Designing a minibinder against fibroblast growth factor 1

The target, fibroblast growth factor 1: MAEGEITTFTALTEKFNLPPGNYKKPKLLYCSNGGHFLRILPDGTVDGTRDRSDQHIQLQLSAESVGEVYIKSTETGQYLAMDTDGLLYGSQTPNEECLFLERLEENHYNTYISKKHAEKNWFVGLKKNGSCKRGPRTHYGQKAILFLPLPVSSD

The starting binder, 78 residues long: SPSPEIQINQIIYRADIFLHPRAKGKASERAKRRLRALIRAKIRRFKRLAARYKPGSKERKRLENYVAFLQALLILIQ

The binder has three helices. Helix 1 runs from the target's Leu148 and His108, past Glu102 and Tyr23, to Phe9. Helix 2 meets target Val66, Leu104 and His108, while helix 3 covers a hydrophobic patch formed by target Phe9, Leu12, Phe16 and Leu18.

Every structure and every verdict on binding here comes from computation, not measurement. Each design is made from the running best, initially the starting binder, and compared with it.

Design 1. Q: Binder Tyr53 sits in a loop and makes no lasting contact with the target. What does alanine in place of Tyr53 do? A: Predicted binding is about the same, and the running best stands. Alanine makes no lasting contact either, which suggests that the ring contributes little to the interface.

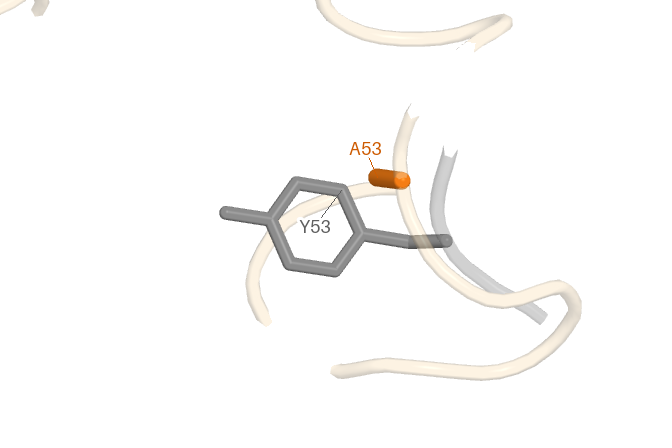
Alanine (orange) in place of binder Tyr53 (gray), with no target residue (blue in the close-ups) near enough to draw. Each close-up shows one of several predicted models, with close polar atoms joined by dashes; some don't hold up in repeat predictions, and the text doesn't count them.

Design 2. Q: On helix 1, binder Asp16 lies against target Phe9, Gly21 and Tyr23 and hydrogen-bonds to the backbone of Asn22 and Tyr23. What about asparagine in place of Asp16? A: The design is predicted to bind more weakly and is set aside. Asparagine bonds to the backbone of target Pro20 and Gly21 instead, and leaves Tyr23. Its amide can donate hydrogen bonds, which may favor a less suitable arrangement against this loop.

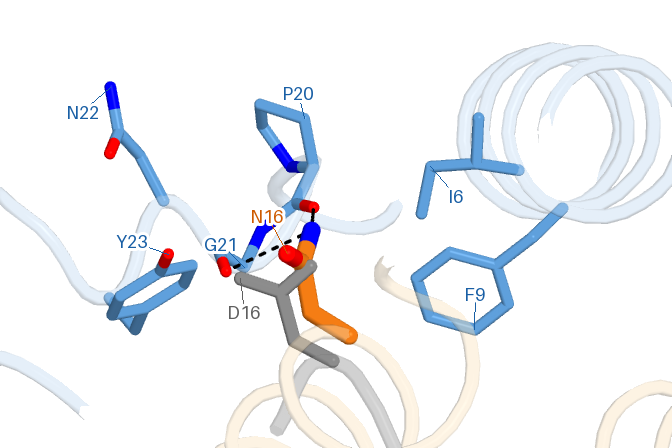
Asparagine in place of binder Asp16, with target Phe9 and Pro20 through Tyr23.

Design 3. Q: Binder Ala68, on helix 3, touches target Phe16. How does methionine in place of Ala68 fare? A: It is predicted to bind about as tightly, so alanine stays. Methionine meets the same ring, and its extra length apparently adds little.

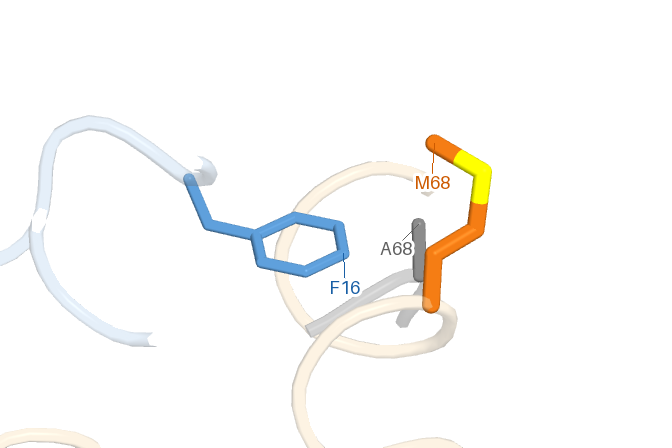
Methionine in place of binder Ala68, beside target Phe16.

Design 4. Q: Binder Gln7, on helix 1, rests against target His108 and hydrogen-bonds to it. What follows from phenylalanine in place of Gln7? A: Weaker binding is predicted, and the change is dropped. The ring still touches His108 but cannot make the hydrogen bond, a plausible source of the loss.

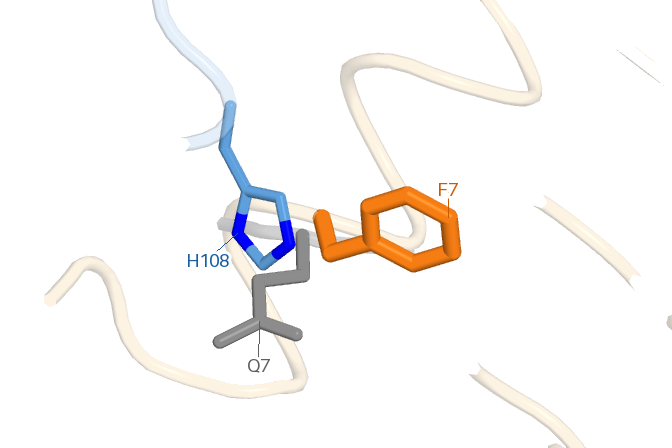
Phenylalanine in place of binder Gln7, beside target His108.

Design 5. Q: On helix 3, binder Phe69 nestles among target Leu12, Thr13, Phe16 and Leu18. What happens with leucine in place of Phe69? A: This design is predicted to bind far more weakly, so phenylalanine stays. Leucine no longer reaches target Thr13, and binder Ala15 and Asp16 lose contacts too. The larger ring probably fills this patch in a way that also helps seat helix 1.

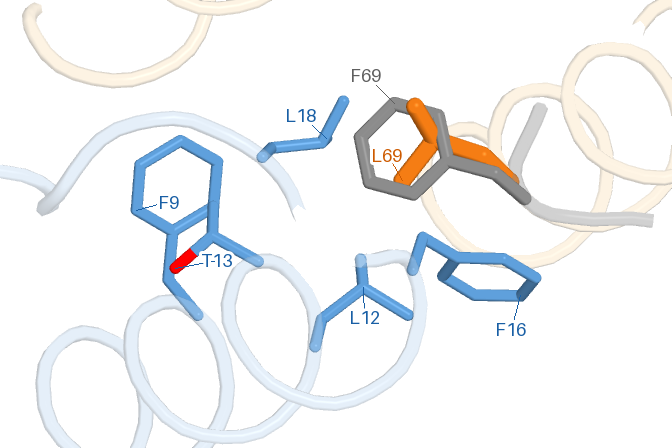
Leucine in place of binder Phe69, among target Phe9, Leu12, Thr13, Phe16 and Leu18.

Design 6. Q: Binder Tyr13, on helix 1, contacts target Tyr23, Lys27, Glu102 and Pro149, with a hydrogen bond to Glu102. What about methionine in place of Tyr13? A: Predicted binding hardly moves, and tyrosine stays. Methionine keeps only Lys27 and Pro149, and binder Arg14 and Asp16 lose hydrogen bonds to the target backbone. New packing by binder Pro2, Ile8 and Ile11 may compensate.

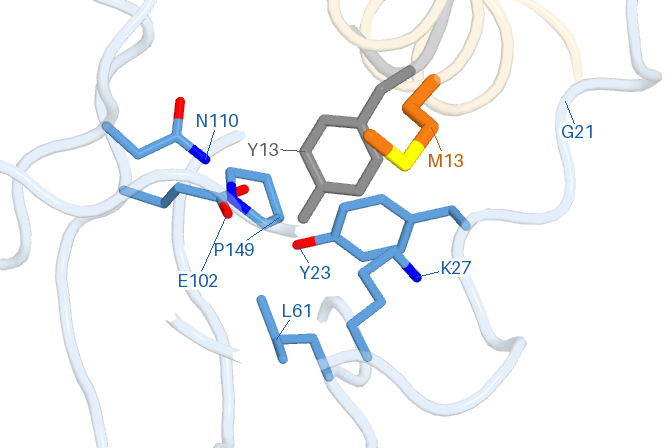
Methionine in place of binder Tyr13, with target Tyr23, Lys27, Glu102 and Pro149.

Design 7. Q: Binder Ile12, on helix 1, sits against target Phe9 and Leu18. What does arginine in place of Ile12 bring? A: The binder is predicted to bind far more weakly, and the change is discarded. Arginine keeps both neighbors and adds hydrogen bonds to the backbone of target Pro19 and Gly21, but binder Tyr13, Ala15 and Asp16 lose contacts. A long, charged side chain probably suits this hydrophobic spot poorly.

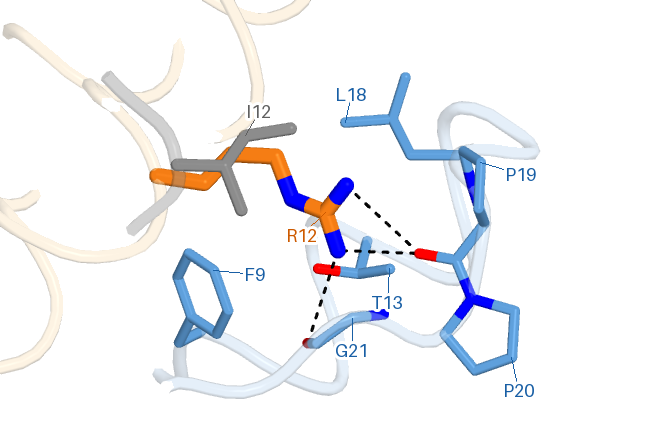
Arginine in place of binder Ile12, with target Phe9, Leu18, Pro19 and Gly21.

Design 8. Q: Return to binder Asp16, which touches target Phe9 and bonds to the backbone of Asn22 and Tyr23. What about glycine in place of Asp16? A: It is predicted to bind about equally well, leaving the running best as it is. Glycine only grazes target Phe9 and Tyr23. Aspartate's bonds therefore seem dispensable, and asparagine's penalty more likely comes from what it introduces than from what it removes.

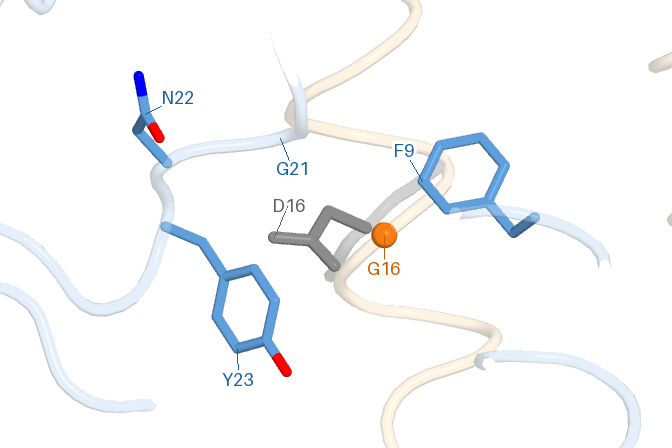
Glycine in place of binder Asp16, with target Phe9, Gly21, Asn22 and Tyr23.

Design 9. Q: Binder Gln7 both touches and hydrogen-bonds to target His108. How does leucine in place of Gln7 compare? A: The prediction is for weaker binding, so glutamine stays. Leucine, like phenylalanine, keeps the contact without the bond. Together the two changes suggest that a polar side chain suits this position.

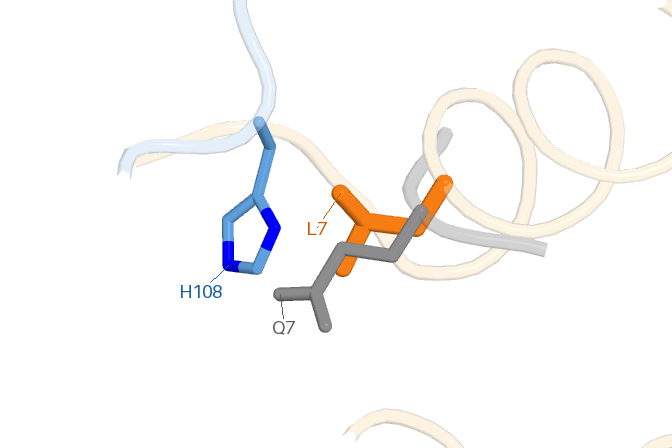
Leucine in place of binder Gln7, beside target His108.

Design 10. Q: Binder Pro2, in the loop before helix 1, leans on target Tyr109. What comes of asparagine in place of Pro2? A: The design is predicted to bind far more weakly and is dropped. Asparagine turns to target His108 and hydrogen-bonds to it, while binder Gln10 loses its bond to that residue's backbone. Proline's rigidity may help position the start of the helix.

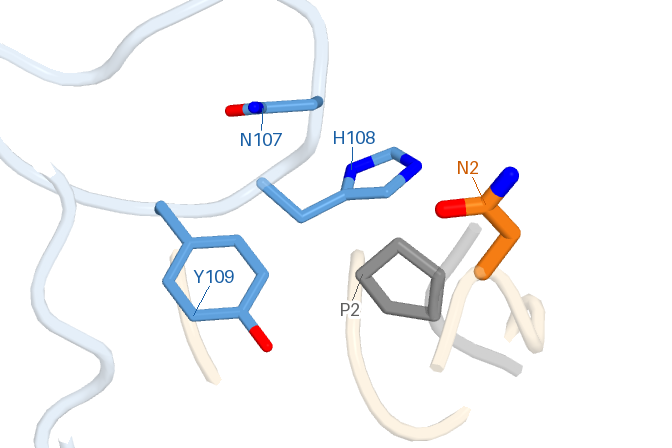
Asparagine in place of binder Pro2, with target Asn107, His108 and Tyr109.

Design 11. Q: On helix 1, binder Ile12 contacts target Phe9 and Leu18, and binder Arg22 brushes target Ala63, Glu64 and Ser65. What about tyrosine in place of Ile12 together with proline in place of Arg22? A: Far weaker binding is predicted, and neither change is kept. The binder cannot be placed reliably, so its contacts are unknown. Tyrosine might crowd the interface and proline might distort the helix, but their effects cannot be separated.

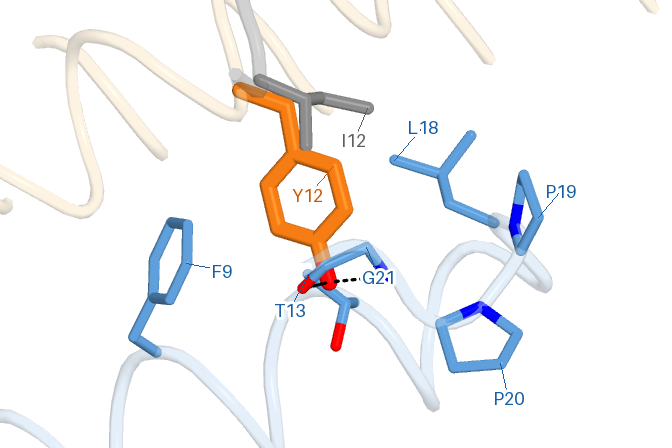
Tyrosine in place of binder Ile12, with target Phe9, Thr13 and Leu18 through Gly21.

Design 12. Q: Binder Arg14, on helix 1, forms a salt bridge with target Glu102, bonds to its backbone and touches Leu104. What does methionine in place of Arg14 do? A: This design is predicted to bind more tightly and becomes the running best. Methionine keeps only the Leu104 contact, while binder Ile8 gains target Leu18 and binder Leu38 gains target Glu106. Arginine's polar bonds may not repay the cost of drawing its charge out of water beside a leucine.

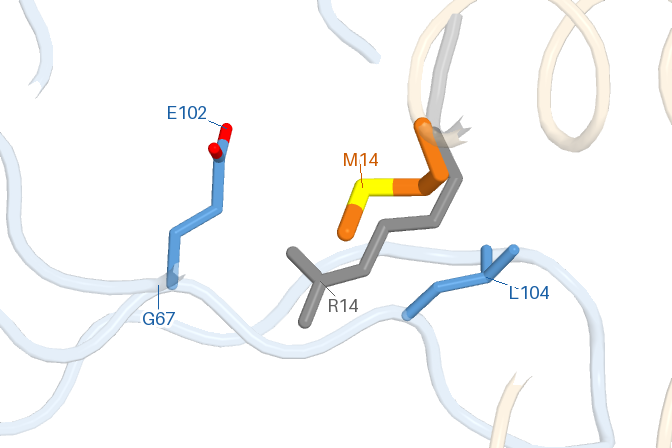
Methionine in place of binder Arg14, with target Gly67, Glu102 and Leu104.

Design 13. Q: With Met14 now in the binder, its loop residue Tyr53 still has no lasting target contact. What does alanine in place of Tyr53 do here? A: Predicted binding is again essentially unchanged, and tyrosine stays. Alanine finds no steady partner either, consistent with a position outside the interface.

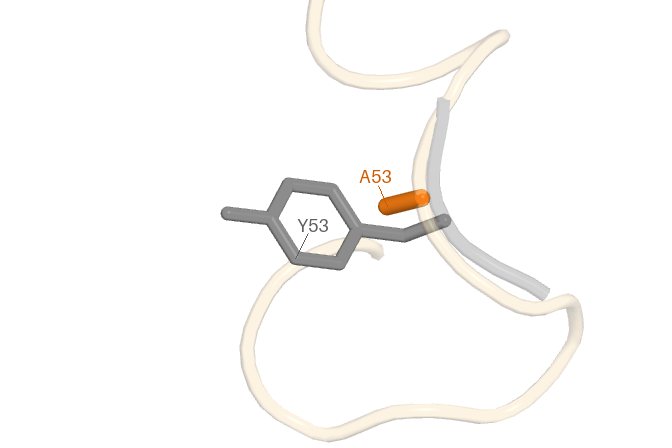
Alanine in place of binder Tyr53, with no target residue near enough to draw.

Design 14. Q: Binder Gln10, on helix 1, contacts target Leu104, Leu148 and Pro149 and hydrogen-bonds to Asn110 and the His108 backbone. What about methionine in place of Gln10? A: It is predicted to bind about as tightly, so glutamine remains. Methionine loses both bonds but fits against target Leu104, Asn110, Leu148 and Pro149. Hydrophobic packing plausibly makes up the difference.

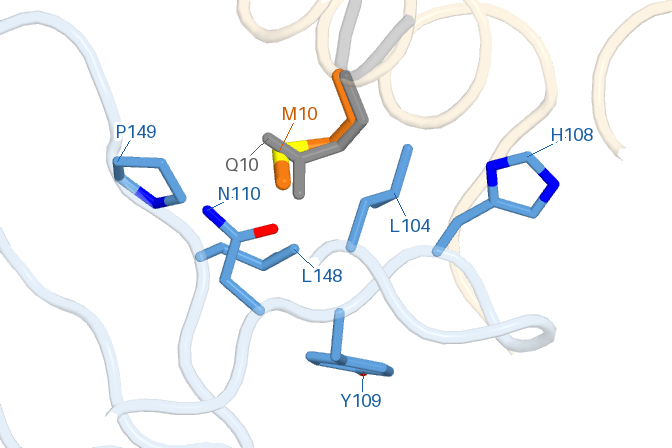
Methionine in place of binder Gln10, with target Leu104, His108, Asn110, Leu148 and Pro149.

Design 15. Q: Binder Phe18, on helix 1, lies against target Val66. How does lysine in place of Phe18 fare? A: The binder is predicted to bind more weakly, and the change is left behind. Lysine scarcely reaches Val66, which probably prefers the cover of a nonpolar ring.

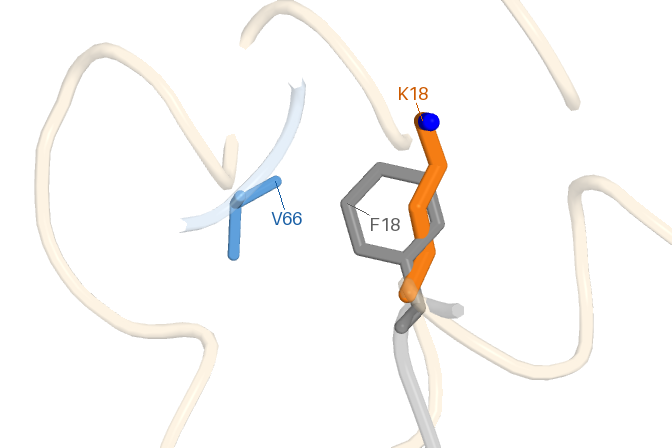
Lysine in place of binder Phe18, near target Val66.

Design 16. Q: On helix 2, binder Leu38 touches target Leu104 and Glu106. What happens with arginine in place of Leu38? A: Tighter binding is predicted, and Arg38 joins Met14 in the running best. Arginine lies along target Glu105 and Glu106, forms a salt bridge with Glu105 and bonds to the Leu104 backbone. A positive hydrogen-bond donor appears well matched to this acidic stretch.

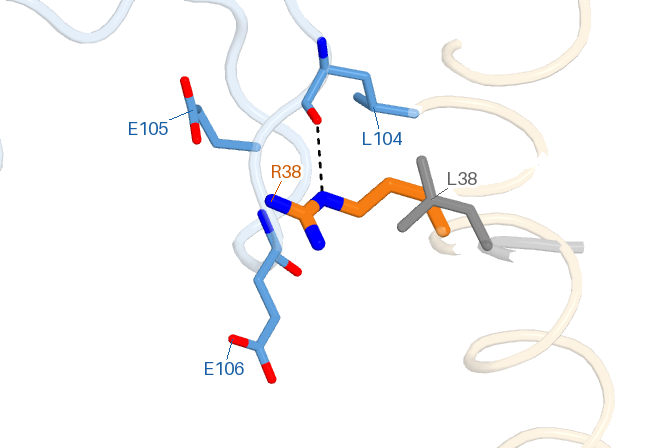
Arginine in place of binder Leu38, with target Leu104, Glu105 and Glu106.

Design 17. Q: Binder Ile8, on helix 1, now only grazes target Leu18, and binder Ala31, on helix 2, skims target Val66 and Gly67. What about glutamate in place of Ile8 with methionine in place of Ala31? A: The design is predicted to bind far more weakly, and both changes are dropped. No dependable pose emerges, so contacts cannot explain the result. Charge near the hydrophobic patch, bulk near the target loop, or both could be responsible.

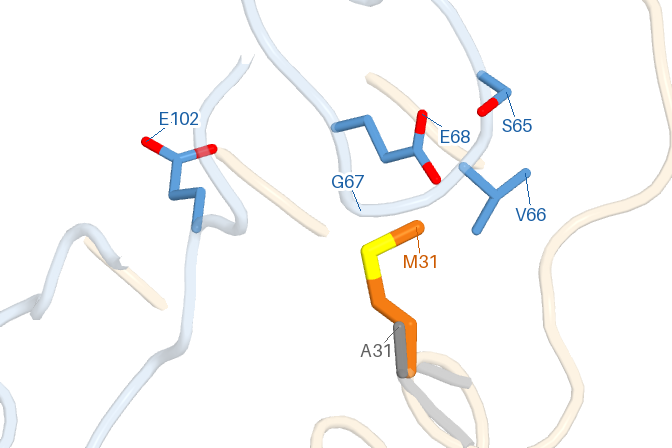
Methionine in place of binder Ala31, laid onto the earlier design's pose, with target Ser65 through Glu68 and Glu102.

Design 18. Q: Binder Ile17, on helix 1, reaches target Tyr23, Leu61 and Val69. What does valine in place of Ile17 do? A: It is predicted to bind more weakly, so isoleucine stays. Valine, one carbon smaller, keeps only Tyr23. The lost reach to two hydrophobic neighbors is the likely cause.

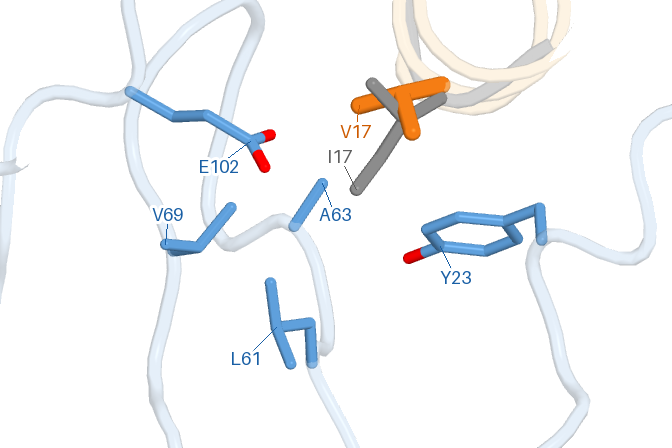
Valine in place of binder Ile17, with target Tyr23, Leu61 and Val69.

Design 19. Q: Binder Pro21, on helix 1, contacts target Ala63, Ser65 and Val66, while binder Val67, on helix 3, has no lasting target contact. What about leucine in place of Pro21 with isoleucine in place of Val67? A: This design is predicted to bind more tightly, and both changes enter the running best. Leucine meets the same three target residues, and isoleucine stays off the interface. The contacts offer no clear explanation, and neither change can be credited alone.

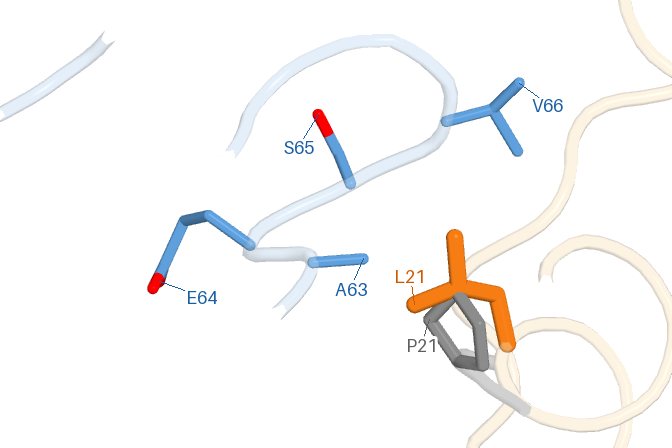
Leucine in place of binder Pro21, with target Ala63, Glu64, Ser65 and Val66.

The overall best is design 19, which carries Met14, Leu21, Arg38 and Ile67. It is predicted to bind far more tightly than the starting binder, and its interface is modelled with confidence.

Its sequence: SPSPEIQINQIIYMADIFLHLRAKGKASERAKRRLRARIRAKIRRFKRLAARYKPGSKERKRLENYIAFLQALLILIQ

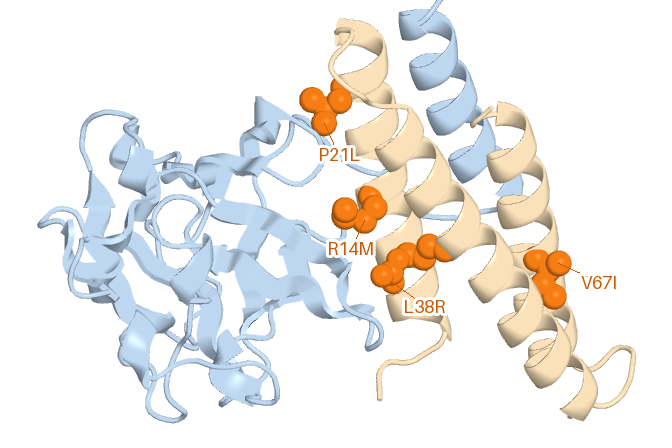
The whole final complex, with the target pale blue, the binder pale orange and the side chains that differ from the start as orange spheres.

What, then, does this target want from a binder? The predictions favor well-fitted hydrophobic side chains: binder Phe69 and Ile12 on the patch around target Leu18, binder Ile17 reaching toward target Tyr23, and binder Phe18 near target Val66. They disfavor smaller replacements such as leucine at binder position 69 or valine at 17, and positive charges at 12 or 18.

Elsewhere the preferred chemistry depends on the exact spot. The predictions favor methionine over arginine at binder position 14, against target Leu104, but arginine over leucine at binder position 38, beside target Glu105. In the final model that arginine bonds to the target backbone without the salt bridge. They also favor keeping binder Pro2, and binder Gln7 over a nonpolar replacement, although its hydrogen bond is absent from the final model. Binder Leu21 and Ile67 are supported only as a pair, just as Tyr12 with Pro22, and Glu8 with Met31, are disfavored only as pairs.

The predictions leave room for methionine at binder positions 10, 13 and 68, alanine at 53, and glycine, though not asparagine, at 16. Against this target, a side chain's fit to its surroundings appears a better guide to predicted binding than the hydrogen bonds it adds.